The target is an archaeal transcriptional regulator of the Lrp/AsnC family, possibly a single domain of the full protein.

Target sequence: MTKHAFVLINVDIGTEKEILSELKKIPYIKEAWMVYGVYDMVVKIEADSLEQVKEAISSNIRKLEGVRNTLTLIPIEGFTS

The binder is a 73-residue minibinder, which starts as: SDQTIYIDPNGKSDKVVNALVGPNASDETKDRLRRAFAENGLVGVNGRISLSSEEAFDAFAKVLKDFFRPKKF

The two are predicted to dock like this:
Amino acid sequence: MTKHAFVLINVDIGTEKEILSELKKIPYIKEAWMVYGVYDMVVKIEADSLEQVKEAISSNIRKLEGVRNTLTLIPIEGFTS
Amino acid sequence: SDQTIYIDPNGKSDKVVNALVGPNASDETKDRLRRAFAENGLVGVNGRISLSSEEAFDAFAKVLKDFFRPKKF
Repeated sequence: MTKHAFVLINVDIGTEKEILSELKKIPYIKEAWMVYGVYDMVVKIEADSLEQVKEAISSNIRKLEGVRNTLTLIPIEGFTS
Repeated sequence: SDQTIYIDPNGKSDKVVNALVGPNASDETKDRLRRAFAENGLVGVNGRISLSSEEAFDAFAKVLKDFFRPKKF
């Protein structure tokens, strides 16, 4: 079952293109976009497991020089009636 | 700072809206995001999101890109 995550990123001024280039190297990142407003970038992650999603975020995205803040949304299957 | 929010794909949308725009955002801003979700088929009249298909995940990403306005340069 494919796992999805969406990451909103704020970066240091002037680092946007460099960080976008680094994001292309990270596994499981399917889309990355420079945006304007409250956040600087929007990233979509698709992986085979939640562990892979968390690895992409914690071990890769958040470690990039210039990344200031991240907001991650992870849909997890649940049940409501 | 870094924040992770786990969301129920069929849960109430207020948690997602508040996380995306901040708890202190104006009601007008929150309503604009709610309308964007609804216009893309992601929120029903009962205020619940619907993230149960690849099309829905693509629509969710589209809402995020459009709401935060992609840069031209």

The site spans the edge and face of the target's β-sheet. The binder's first strand pairs with the target backbone from R68 to I76. Its third helix lies across a hydrophobic face that includes target F6, L8 and L73, and its tail runs beside target M34 to Y36.

Each mutant is compared with the template, the best design up to that point. All structures and outcomes are computed, and none has been tested by experiment.

## Y6→G

Y6→G brings a predicted loss in complex formation. In the binder's first strand, Y6 rests against target I74 and I76, which glycine hardly reaches. The lost packing probably matters, as may glycine's poor fit to strands.

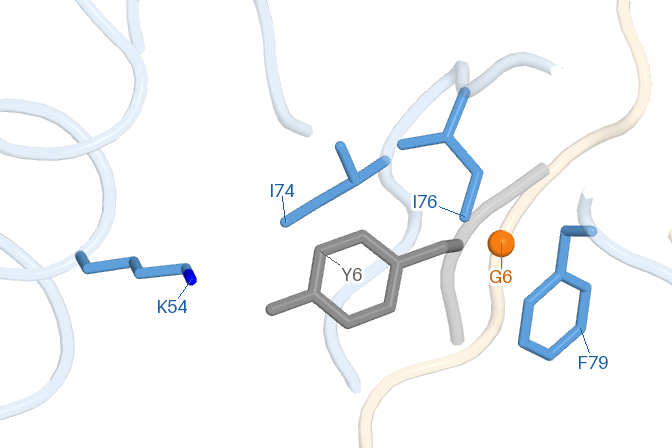
Y6→G near target I74 and I76, with the old side chain gray, the new one orange and target residues blue. Here and below, any dashes link polar atoms that lie close in one sampled model; some don't hold up in repeat predictions, and the text doesn't count them.

## F60→H

Compared with the template, F60→H produces looser predicted binding. From the third helix, phenylalanine touches target F6 and L73, while the more polar histidine keeps only F6. Binder E54 also loses its hydrogen bond to target H4, and binder L64 its contact with target V42.

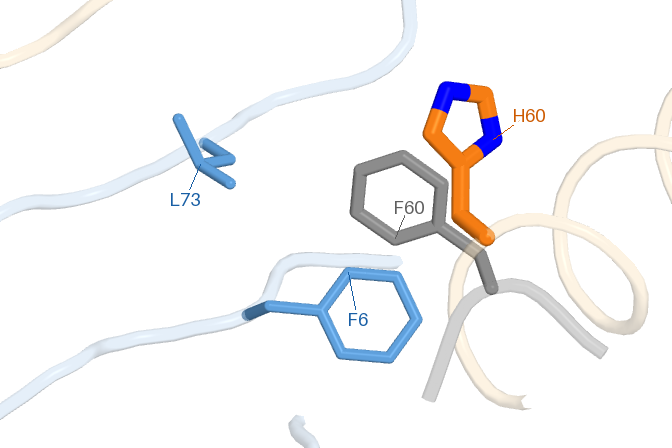
F60→H beside target F6 and L73.

## A61→M

With A61→M, the binder is predicted to grip the target better. Alanine in the third helix meets only target F6. Methionine also reaches target E31, V42, V43 and K44, so its long, flexible side chain seems to fill unused space. This mutant becomes the template.

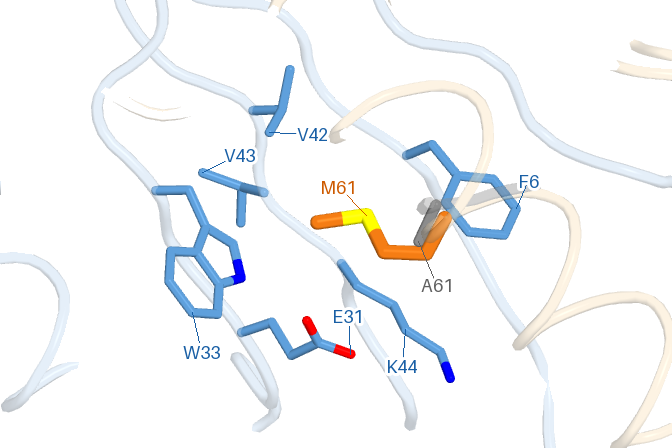
A61→M among target F6, E31, V42, V43 and K44.

## Q3→I, D8→S and L20→W

Together, Q3→I, D8→S and L20→W cause a large predicted loss, with no reliable pose. In the template, binder Q3 pairs with target T70 and T72, loop residue D8 has no lasting contact, and L20 in the first helix meets target L8 and L73. Tryptophan might crowd that patch, but no mutation can be singled out.

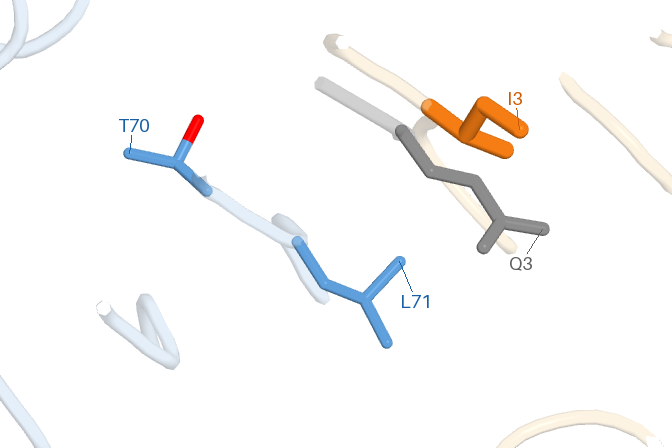
Q3→I beside target T70 and L71.

## F60→W, R69→N and K71→R

The combination of F60→W, R69→N and K71→R loosens predicted binding. In the binder's tail, N69 keeps the backbone pairing with target Y36, and R71 adds a hydrogen bond to the backbone of target V35. Binder W60 and L20 both lose target L73. That echoes the histidine mutant, though the cause is not isolated here.

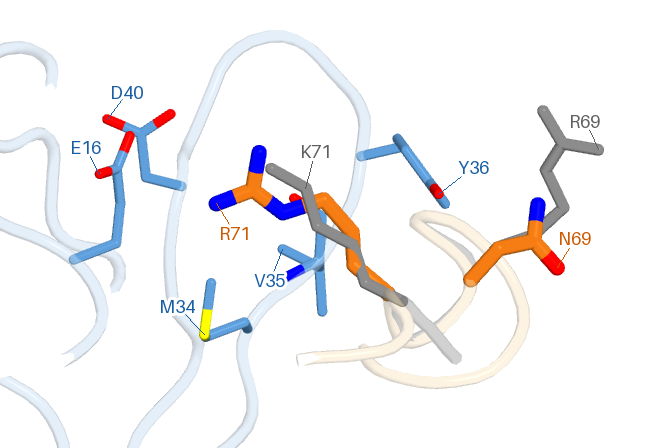
K71→R and R69→N near target M34, V35 and Y36.

## P9→F, R69→E and F73→I

With P9→F, R69→E and F73→I, the modelled grip is far worse and the binder's placement uncertain. All lie in binder loops, where P9 touches target I76, R69 pairs with target Y36 and F73 touches target M34. These earlier contacts do not reveal which change is responsible.

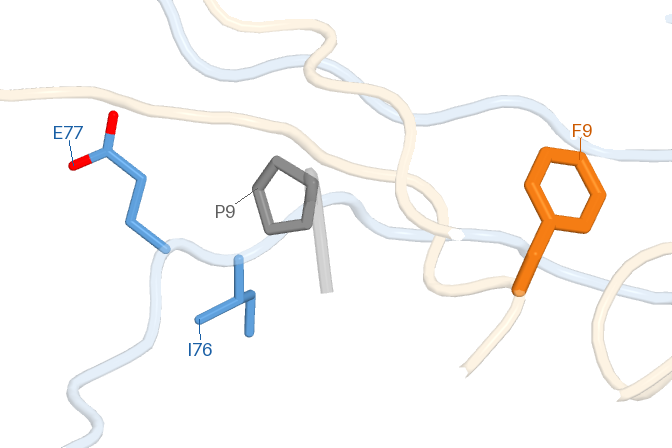
P9→F near target I76 and E77, overlaid on the template's pose.

## M61→N

M61→N has a severe predicted cost and leaves no trustworthy pose. Asparagine is too short to copy methionine's reach across target F6, V42 and K44. Alanine is shorter still and is tolerated, so the likelier problem is a polar amide on a hydrophobic face, perhaps along with a weakened helix.

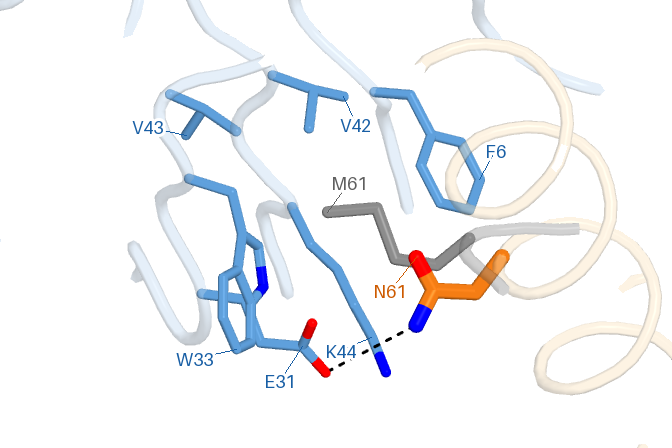
M61→N among target F6, E31, V42 and K44.

## F68→Q

F68→Q gives predicted binding equivalent to the template's and is not kept. At the end of the third helix, phenylalanine packs against target L8, V35 and Y39 and pairs with the Y36 backbone. Glutamine retains V35 and hydrogen-bonds to the backbone of target V38 and Y39, which may offset the lost contacts.

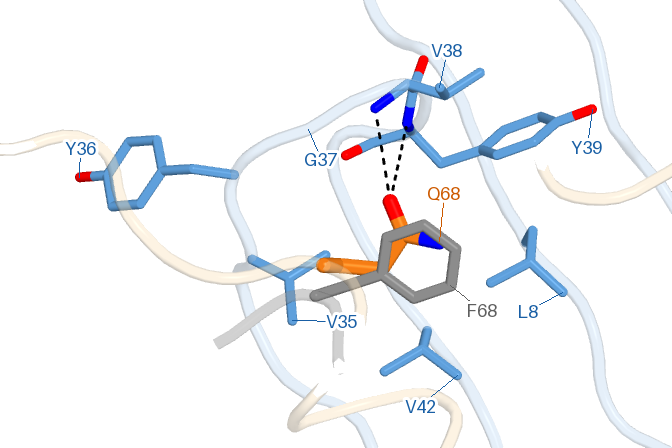
F68→Q near target L8, V35, V38 and Y39.

## I5→Y, F60→M and L64→M

With I5→Y, F60→M and L64→M, the binder is predicted to hold far less well and has no dependable pose. In the template, binder I5 covers target L71 and L73, F60 covers F6 and L73, and L64 covers F6. Reshaping so much of one patch may spoil the fit, but the individual effects are unknown.

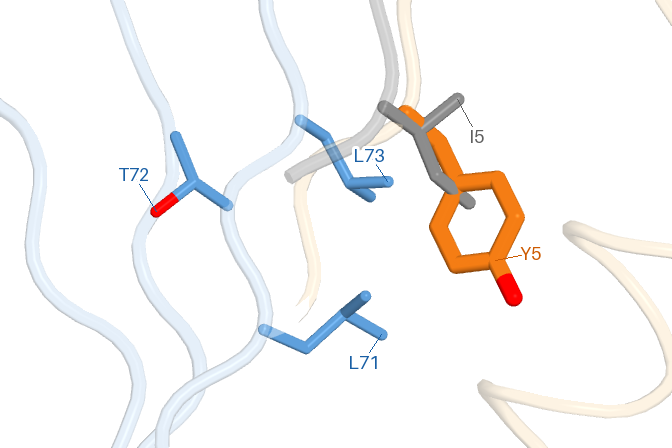
I5→Y beside target L71, T72 and L73.

## F57→A

F57→A makes little difference to predicted complex formation, and the template stays. Phenylalanine in the third helix touches target H4, F6 and P75, whereas alanine keeps only H4. New contacts elsewhere, including binder A19 with target Y39 and L71, may compensate.

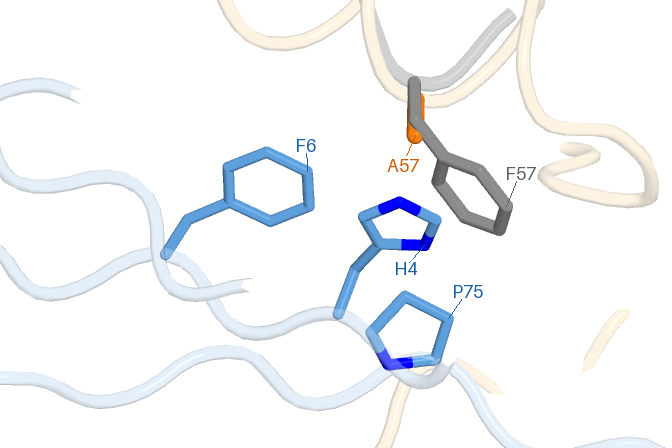
F57→A near target H4, F6 and P75.

## I7→Y

Against the template, I7→Y produces weaker predicted binding. Tyrosine preserves this strand position's backbone pairing with target I74 and I76 and extends its packing from target L73 to I74 and P75. The contacts do not explain the loss, and a larger footprint need not mean a better fit.

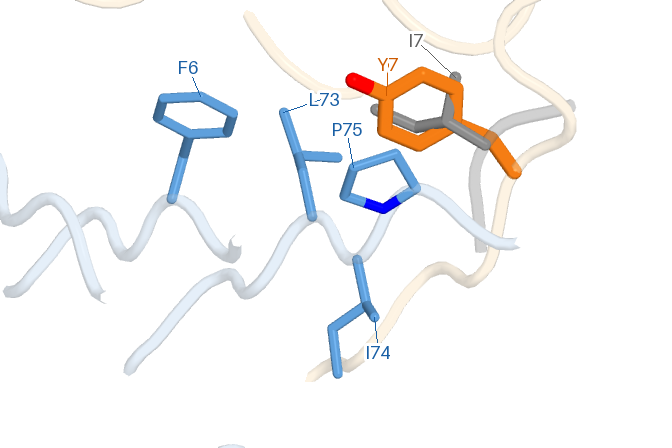
I7→Y beside target L73, I74 and P75.

## K65→A

With K65→A, the modelled grip is about the same, so lysine stays. Alanine in the third helix still touches target W33 but gives up the salt bridge to target E31. That charge pair appears to add little, as is common where water competes for the charges.

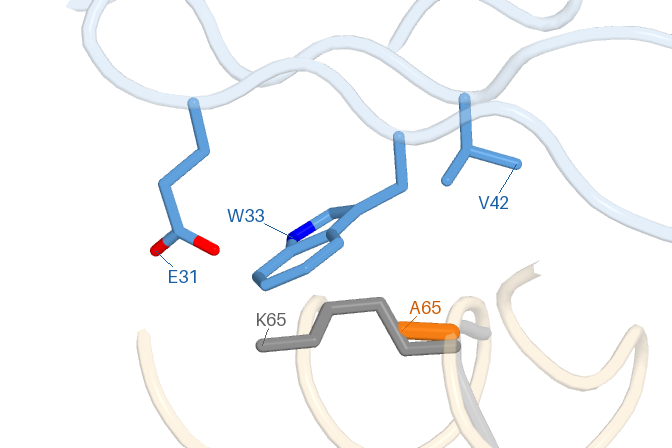
K65→A near target E31 and W33.

## Q3→Y, L20→K and M61→L

Q3→Y, L20→K and M61→L lead to a large predicted loss, and the complex cannot be modelled with confidence. Tyrosine adds bulk by target L71, lysine brings charge to the position facing target L8 and L73, and branched leucine may not reach as methionine does toward target K44. Any of these could contribute.

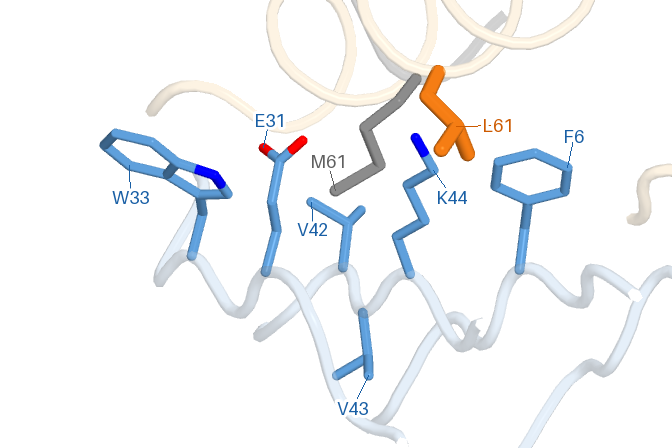
M61→L near target F6, V42 and K44, overlaid on the template's pose.

## L64→K

L64→K yields far looser predicted binding, without a credible pose. Leucine in the third helix sits against target F6. Lysine would probably bury a charge on this hydrophobic face with no partner to balance it.

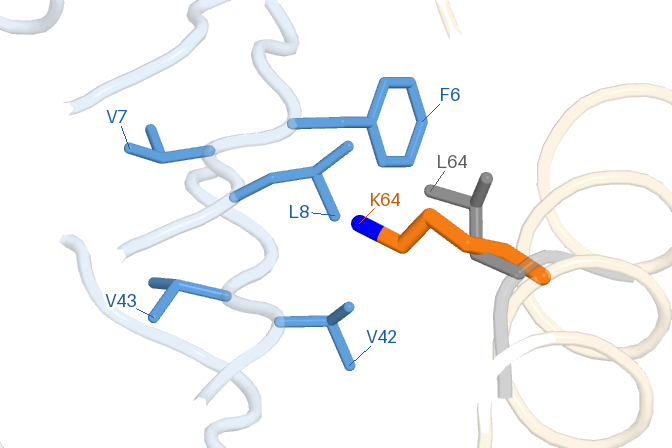
L64→K near target F6, L8 and V42, overlaid on the template's pose.

## I5→T

With I5→T, the binder is expected to hold about as well, and the template is unchanged. Threonine loses target L71 but keeps L73 and the backbone pairing with T72 and I74. Like isoleucine, it is β-branched and suits a strand, which may be enough here.

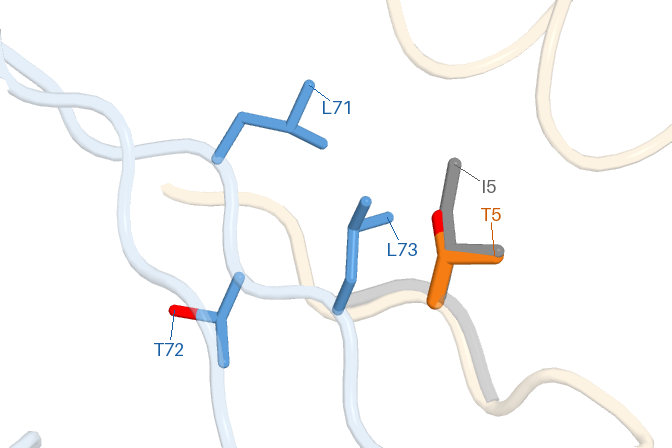
I5→T beside target L71, T72 and L73.

## D2→E

D2→E brings a predicted gain and is carried forward. Both acids form a salt bridge from the first strand to target R62, but glutamate drops the hydrogen bonds to target T70. Binder S1 gains a hydrogen bond to target N69, and binder A19 picks up target Y39 and L71. The longer side chain may let the binder settle better while keeping the charge pair.

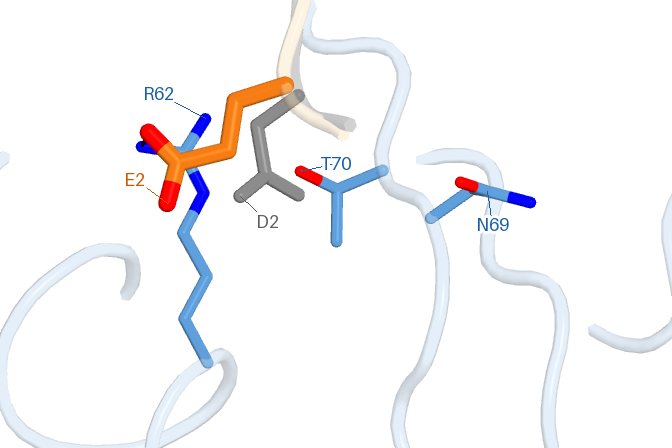
D2→E near target R62, N69 and T70.

## T4→V

Relative to the new template, T4→V produces equivalent predicted binding and is not adopted. Valine has nearly threonine's shape and lies against the same target residues, T72 and I74. The hydroxyl seems dispensable at this strand position.

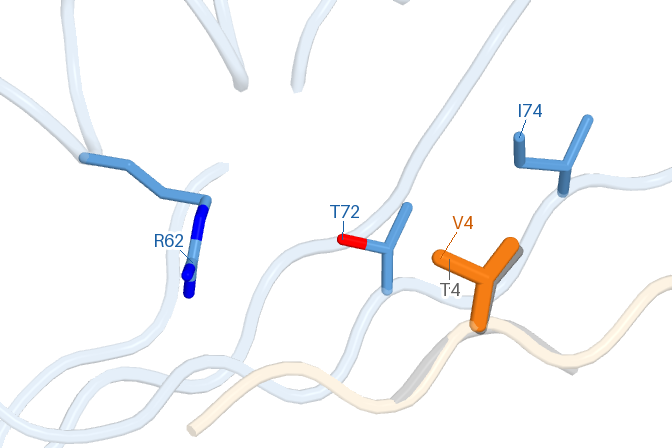
T4→V near target R62, T72 and I74.

## T4→V, P9→K and R69→I

With T4→V, P9→K and R69→I, the binder is predicted to grip better, and all three are kept. In the tail, I69 retains the backbone pairing with target Y36 and now packs against it too. Binder V4 touches only target T72, and K9 gives up proline's contacts with target I76 and G78. The new packing is a plausible source of the gain, but neither loop mutation is tested alone.

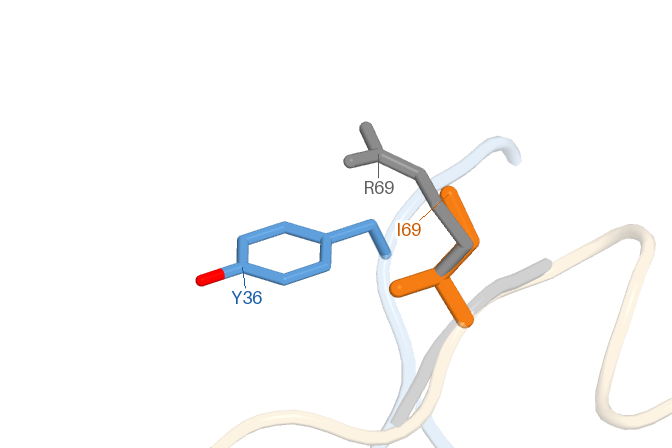
R69→I beside target Y36.

## The final design

The best design overall carries D2→E, T4→V, P9→K, A61→M and R69→I. It is predicted to bind far better than the starting design, with a confidently modelled interface.

Final sequence: SEQVIYIDKNGKSDKVVNALVGPNASDETKDRLRRAFAENGLVGVNGRISLSSEEAFDAFMKVLKDFFIPKKF

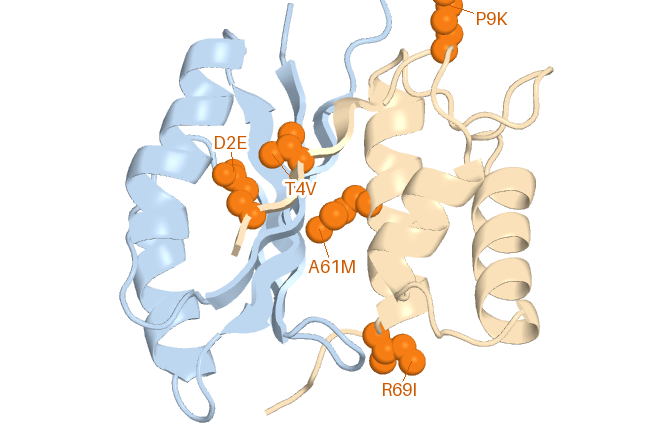
The whole final complex, with the target pale blue, the binder pale orange and side chains that differ from the start as orange spheres.

The predictions favor a binder whose first strand pairs with target R68 to I76. That strand does best with glutamate at position 2 facing target R62, a substantial side chain such as tyrosine at 6, and isoleucine over tyrosine at 7. Positions 4 and 5 accept the β-branched alternatives tried.

On the third helix, the models prefer hydrophobic residues around target F6: phenylalanine at 60, methionine at 61 and leucine at 64. In the tail, the best design pairs its backbone with target M34 and Y36 and places isoleucine at 69, whose own contribution is uncertain. Binder F57, K65 and F68 can each be replaced with little predicted effect.

The changes to avoid are glycine at 6 and, above all, polar or charged side chains at 60, 61 and 64, where the binder covers the target's hydrophobic face.